Substitutions in a minibinder against a Thermoanaerobaculum chagasin domain protein

The target was the proteinase inhibitor I42 chagasin domain-containing protein from Thermoanaerobaculum.

Target sequence: MSRKGTLACAFIALLVLGGCGGKKEKSGKTVKLPCSVTWTKTDIVVKPGQKLSLTVRGELRGGQWLFGPEGTAEHPEWARYSLVPEWPHLAVIGKVGEDGDPFLVGKEFSGTTVRGGELYLGINDLDAENNDGSFEVTVVLQ

Starting binder, 71 residues: MLEKLKLDPKTRAVAEEYLDIATGKKKASKPFKRTASDGERFAYLRDLFIENGVKLSPSLLYKIFQAVKAA

A model of the two together, with the target as the first chain:
């Protein structure tokens, strides 16, 4: 039977599996980070000793103002509402494991993890429900 | 929730005092608004720990806050 299209497609699929291999599997995964919650579980598991790289794009809307992922230090009175008052309010933050200590992300983070666990991303703001927008975070594990 | 956390006695006592204030079982010595935002409530809880000389990591403070919020 030679309805050539069907058989050729099946054969081509085999060739694609065997021959098409320009795979850099460690390219990033993009995670949407809502600005309206303090912590978001990413479902990405970090293994001990992996190098974690994060790059953040987008804007957070707080009231009438827009902020980048580095947050702001221009309103010192907002610090009391931060999870970590010593870091810029509204800054992007992270943790590895639900009980992990936070680390500052901002626009870009790179570090080697000592502990494994699920990656969480968040906003340095306990009043996050009043925020709008989302960041896009590219997560690379090496 | 709070009872499931492994806390030293002083930390537990402060967290329970906050919970009593937040649920109206104890009158606050400092103003506490029942309509306060999460940020205001968290700041109040943090201040209460500071006033009692208890230093907590941000992670533990947040965990305690979530436990008392759910109660």
């Amino acid at each position: 039977m030679s309805r050539k299209g069907t058989l050729a497609c099946a054969f081509i699929a085999l060739l694609v599996l065997g021959g098409c291999g320009g795979k850099k599997e460690k390219s990033g995964k993009t995670v949407k980070l809502p600005c309206s919650v303090t912590w978001t579980k990413t479902d990405i598991v970090v293994k001990p000793g992996q190098k974690l790289s994060l790059t953040v794009r987008g804007e957070l809307r707080g009231g009438q103002w827009l902020f980048g992922p580095e947050g702001t230090a221009e309103h010192p009175e907002w610090a009391r509402y931060s999870l970590v008052p010593e870091w810029p309010h509204l800054a992007v933050i992270g943790k590895v494991g639900e009980d992990g200590d936070p680390f500052l992300v901002g626009k870009e983070f790179s570090g080697t993890t000592v502990r494994g666990g699920e990656l969480y991303l968040g906003i340095n703001d306990l009043d996050a429900e009043n925020n709008d927008g989302s960041f896009e975070v590219t997560v690379v594990l090496q | 929730m709070l009872e499931k956390l492994k806390l030293d006695p002083k930390t537990r006592a402060v967290a329970e005092e906050y919970l009593d204030i937040a649920t109206g079982k104890k009158k606050a010595s400092k103003p506490f608004k029942r309509t306060a935002s999460d940020g205001e409530r968290f700041a109040y809880l943090r201040d209460l720990f500071i006033e009692n000389g208890v230093k907590l990591s941000p992670s533990l403070l947040y965990k305690i806050f979530q436990a008392v919020k759910a109660a």

Nothing here was measured; every structure and outcome is a computed prediction.

The first variant changed G to A at position 39, in the binder's second helix, and was predicted to engage the target far less strongly than the starting design. The backbone of G39 had hydrogen-bonded to target D127, but the variant had no reliable bound arrangement. Such a close approach may leave no room for even a methyl group.

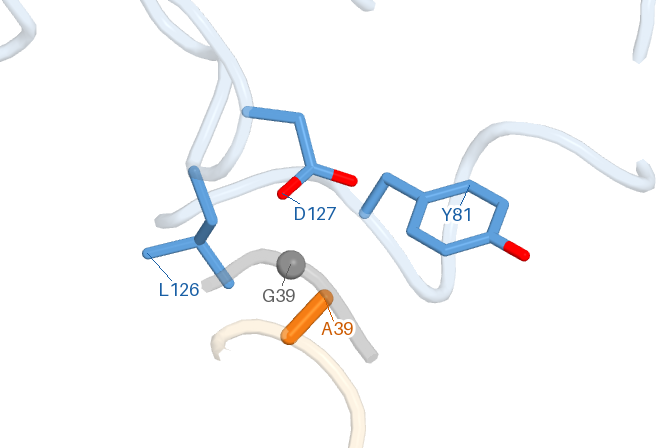
G to A at position 39 beside target Y81, L126 and D127, with the old side chain gray, the new one orange and target residues blue. Each close-up shows one of several predicted models, with close polar atoms joined by dashes; the text follows the consensus of the predictions, so the two can differ.

The variant with R to D at position 46, in the same helix, probably bound far less strongly, by prediction. R46 had hydrogen-bonded to the backbone of target R80 and S82 and rested against target P85. The variant could not be placed with confidence. Short, negative aspartate cannot donate hydrogen bonds to backbone carbonyls as arginine can.

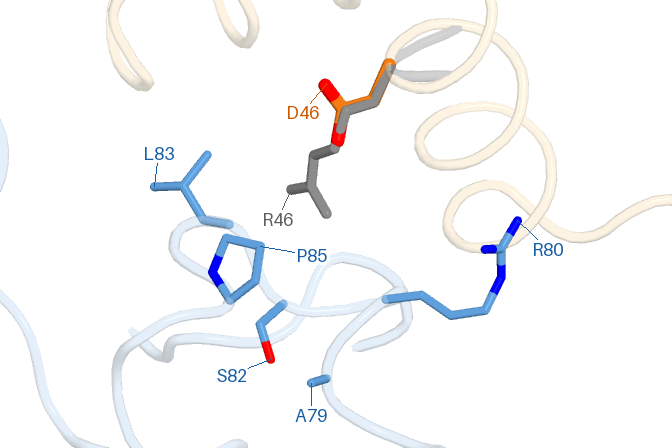
R to D at position 46, overlaid on the earlier pose near target R80, S82 and P85.

G to N at position 39, also built from the starting design, gave a far weaker predicted binder. No dependable pose replaced the backbone bond to target D127. A polar side chain fared like alanine, suggesting that this spot needs glycine's small size or backbone freedom.

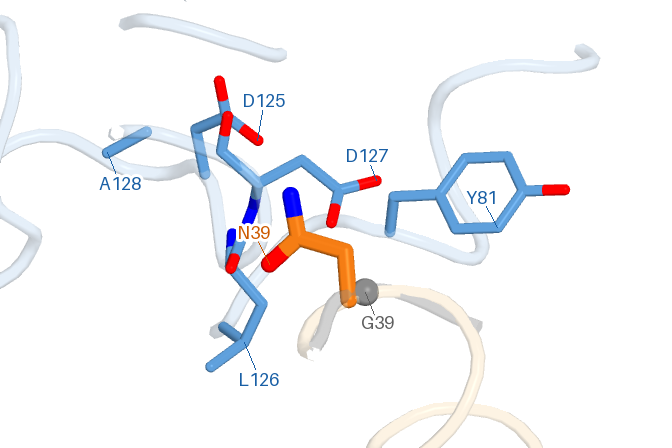
G to N at position 39, overlaid on the earlier pose near target Y81, L126 and D127.

Changing D to S at position 47, in the second helix, left the modelled hold about the same. The salt bridge from D47 to target R80 vanished, as did binder R46's bond to that residue's backbone. However, binder E40 gained a salt bridge to R80 and a hydrogen bond to target Y81, which may have compensated. The starting design remained the current lead.

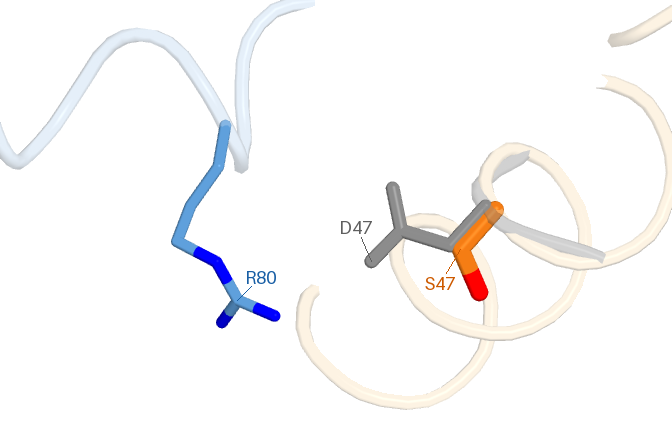
D to S at position 47, with target R80.

With F to L at position 65, in the third helix, the binder was predicted to engage the target far less strongly than the current lead. F65 had lain against target L126, whereas leucine made no lasting contact. Being hydrophobic was apparently not enough without the ring's reach.

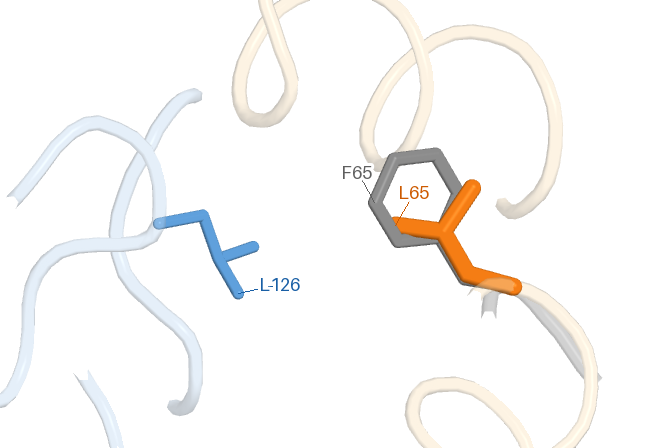
F to L at position 65, with target L126.

The variant with R to Q at position 46 was expected to bind far less strongly. Arginine's bonds to the target backbone gave way to an uncertain pose. Glutamine can donate hydrogen bonds, but it is shorter and uncharged, and presumably could not serve the same loop.

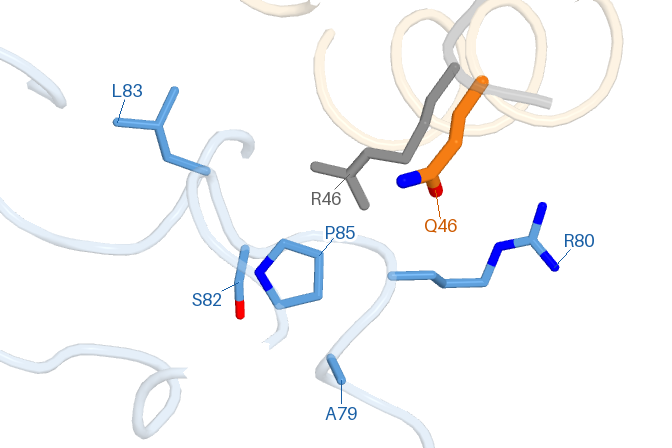
R to Q at position 46, with target R80, S82 and P85.

K to R at position 63, in the third helix, made a weaker predicted binder than the current lead. Lysine had formed a salt bridge with target D99; arginine kept it and also pressed against that residue. These contacts did not explain the decline.

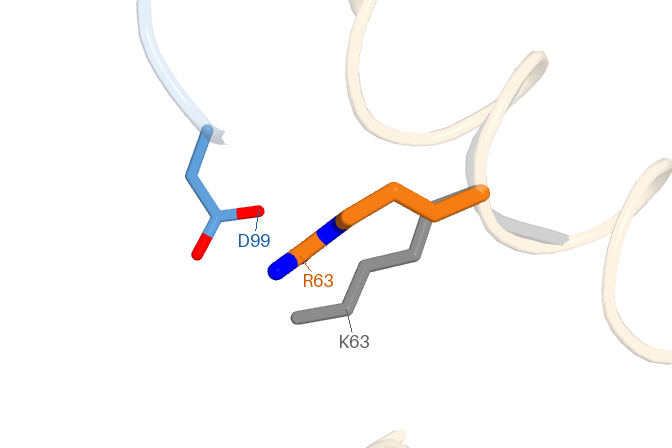
K to R at position 63 beside target D99, with the old binder overlaid on the new pose.

Replacing E with A at position 40, in the second helix, left the computed hold about the same. Glutamate had leaned on target Y81, while alanine only grazed target Y81 and D127. Glutamate therefore seemed to contribute little here.

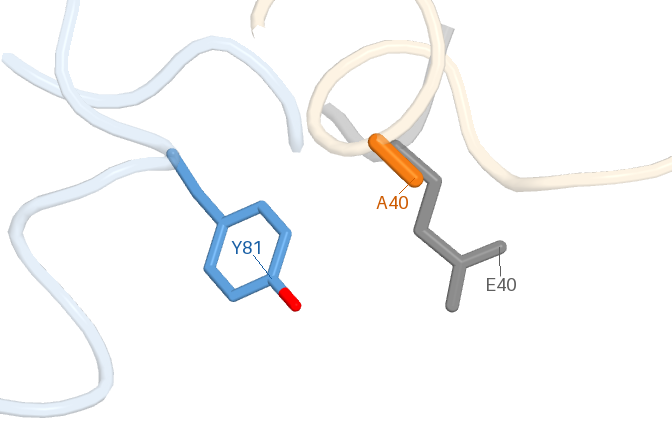
E to A at position 40, with target Y81.

The variant with S to T at position 59, in the third helix, was predicted to engage the target more strongly. Serine had hydrogen-bonded to the backbone of target D99 and G100. Threonine kept the G100 bond and packed against D99 instead, while binder P58 gained contact with target L83. The extra methyl group may have improved the fit while preserving a hydroxyl. This variant became the current lead.

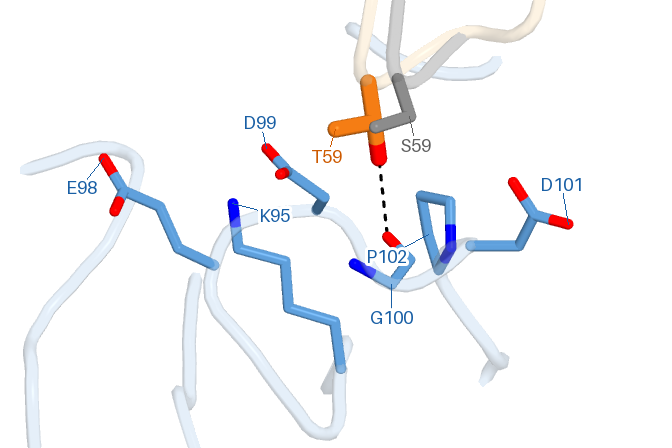
S to T at position 59, with target residues including D99, G100 and P102.

Y to K at position 62, in the same helix, probably made binding far weaker, according to the prediction. Tyrosine had nestled against target T38, W39, L83 and L126, and with lysine no trustworthy pose emerged. A flexible, charged chain is likely a poor replacement for a ring on this largely hydrophobic patch.

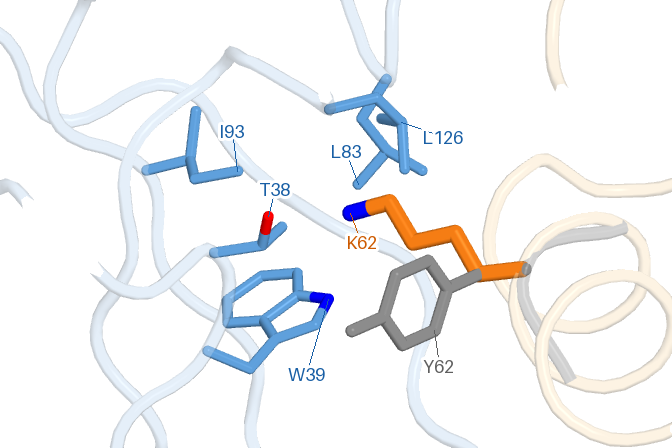
Y to K at position 62, overlaid on the earlier pose near target T38, W39, L83 and L126.

Built from the current lead, the variant with R to H at position 46 was a far weaker predicted binder. Its placement was unresolved, leaving no evident substitute for arginine's bonds to target R80 and S82. Histidine's compact, mostly neutral ring probably lacked the necessary reach.

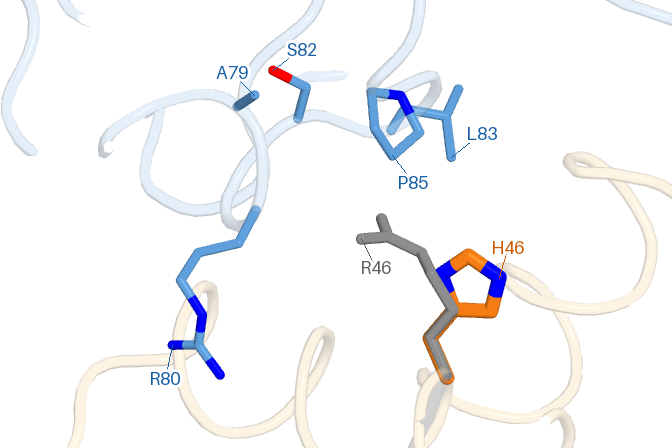
R to H at position 46, overlaid on the earlier pose near target R80, S82 and P85.

Changing E to V at position 40 tightened the modelled hold. Valine lay against target Y81, as glutamate had, and binder R46 gained a hydrogen bond to the backbone of target L83. A compact, branched hydrophobic group may suit that ring better than charged glutamate or tiny alanine. This variant, retaining T59, became the current lead.

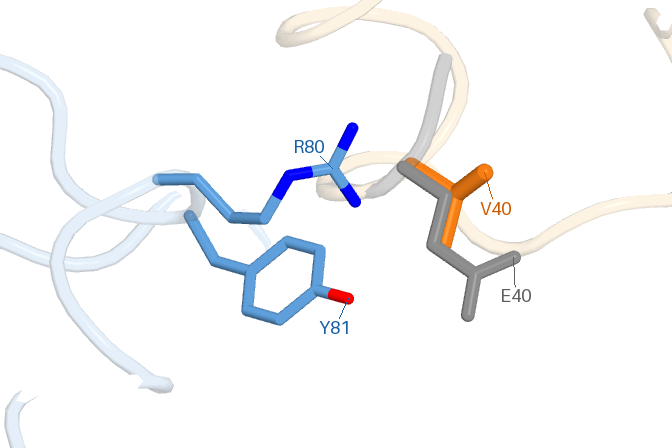
E to V at position 40, with target R80 and Y81.

With I to E at position 50, in the second helix, the binder was predicted to engage the target about as strongly as the current lead. Neither side chain made a persistent target contact, which plausibly explained the tolerance for a new charge. The substitution was not kept.

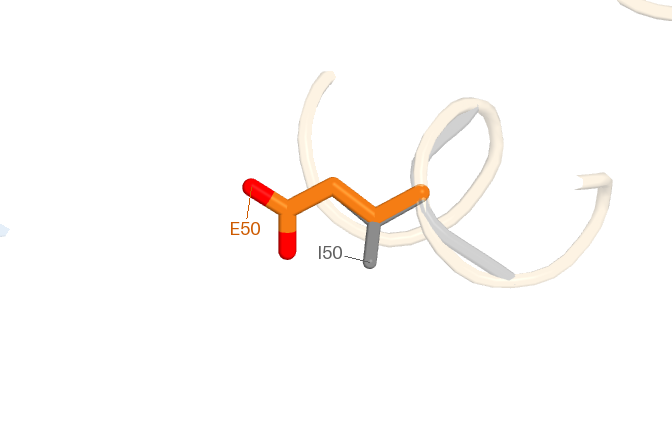
I to E at position 50, with the old binder overlaid on the new pose and no target residue close enough to draw.

The variant with A to P at position 43 was expected to bind less strongly. Proline still touched target R80, as alanine had, but binder V40 lost contact with target Y81, binder R46 with the target R80 backbone, and binder P58 with target L83. Proline lacks the amide hydrogen used in helical bonding and may have distorted the second helix.

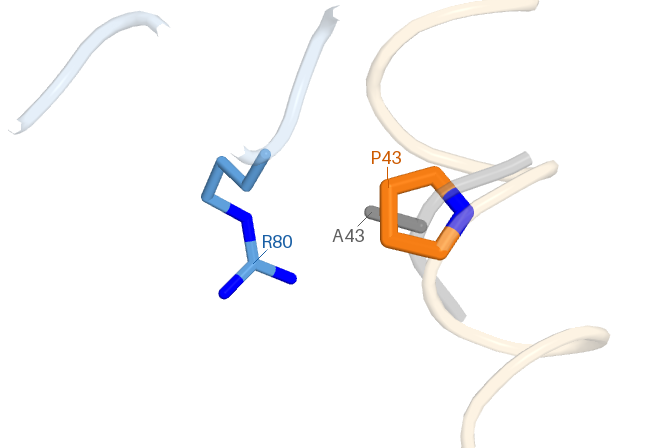
A to P at position 43, with target R80.

A to I at position 67, in the third helix, produced a binder predicted to be neither clearly stronger nor weaker. Neither residue touched the target consistently. Binder R46 lost its bond to the target L83 backbone, suggesting that this bond was dispensable. The current lead was unchanged.

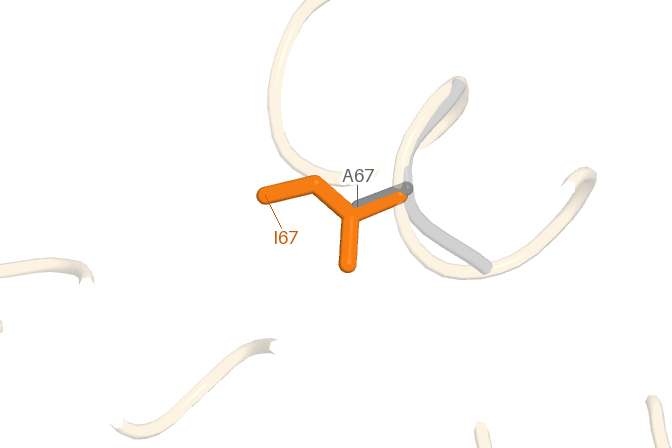
A to I at position 67, with no target residue close enough to draw.

Replacing R with A at position 46 made the computed hold far looser. Arginine had bonded to the backbone of target R80, S82 and L83 and rested on target P85; the alanine variant had no convincing pose. Since alanine adds neither bulk nor charge, the loss of arginine itself was the likely cause.

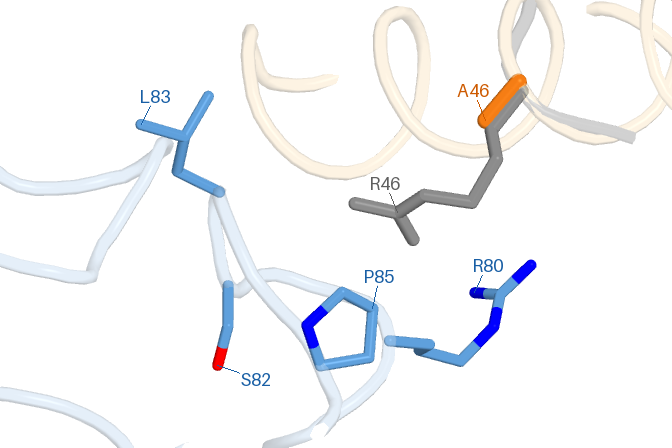
R to A at position 46, overlaid on the earlier pose near target R80, S82, L83 and P85.

A variant combining Y to F at position 44, in the second helix, with A to I at position 67 was predicted to engage the target more strongly. Neither position held a target contact before or after, so the contacts left the gain unexplained. I67 alone had made little difference, pointing to F44 or the pairing, perhaps through the binder's own packing; F44 was never tried alone. Both were carried into the new current lead.

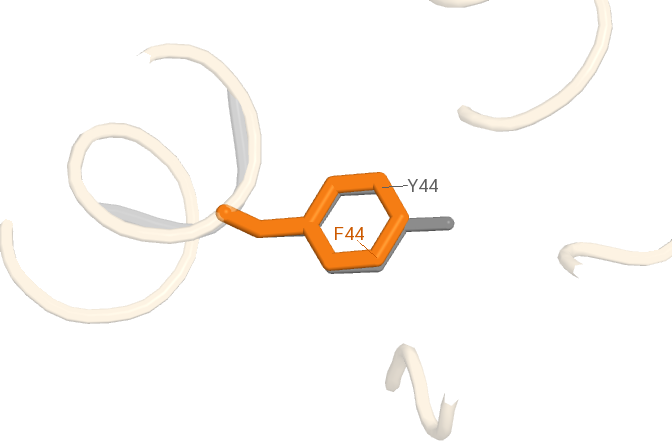
Y to F at position 44, with no target residue close enough to draw.

The variant with V to L at position 40 probably bound less strongly, by prediction. Leucine still met target Y81, but binder A43 lost its packing against target R80, and binder D47 its salt bridge to it. The longer hydrophobic side chain may have nudged the helix away, and valine was retained.

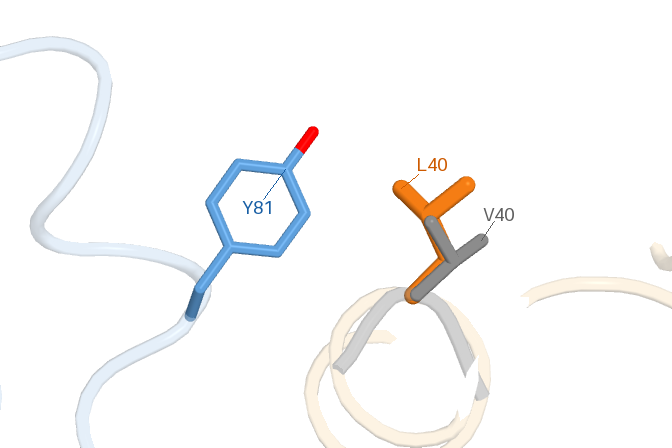
V to L at position 40, with target Y81.

The best design carried V40, F44, T59 and I67. It had a confidently modelled interface and was predicted to bind far more strongly than the starting design.

Final binder: MLEKLKLDPKTRAVAEEYLDIATGKKKASKPFKRTASDGVRFAFLRDLFIENGVKLSPTLLYKIFQIVKAA

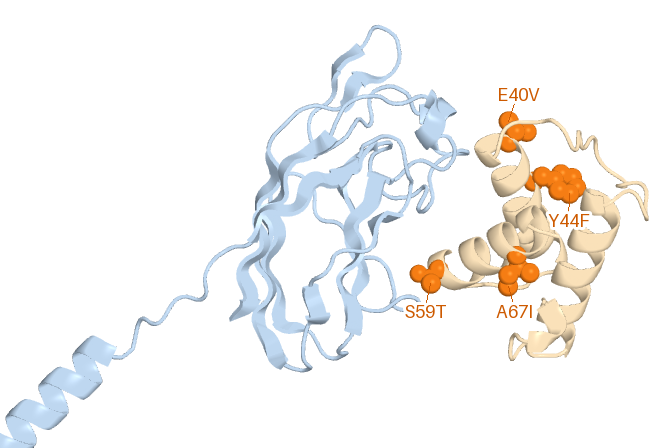
The whole final complex, with the target pale blue, the binder pale orange and side chains that differ from the start as orange spheres.

The predictions favor a binder that meets this target's loops with its second and third helices. They favor glycine at binder position 39, where the backbone joins binder S37 and D38 in bonding to target D127, and arginine at position 46 to reach the backbone of target R80 and S82. Aromatic rings at binder positions 62 and 65 suit the hydrophobic patch around target L83 and L126, which binder F42 and P58 also cover, though those two were never varied.

Around these anchors, the predictions favor valine at binder position 40 against target Y81, threonine at 59 against target D99 and G100, and lysine at 63 opposite D99. Binder positions 47 and 50 appeared more forgiving, and F44 with I67 helped without steady target contact. The changes to avoid, as modelled, are adding a side chain at 39, shortening R46, removing the ring at 62 or 65, and placing leucine at 40, proline at 43 or arginine at 63.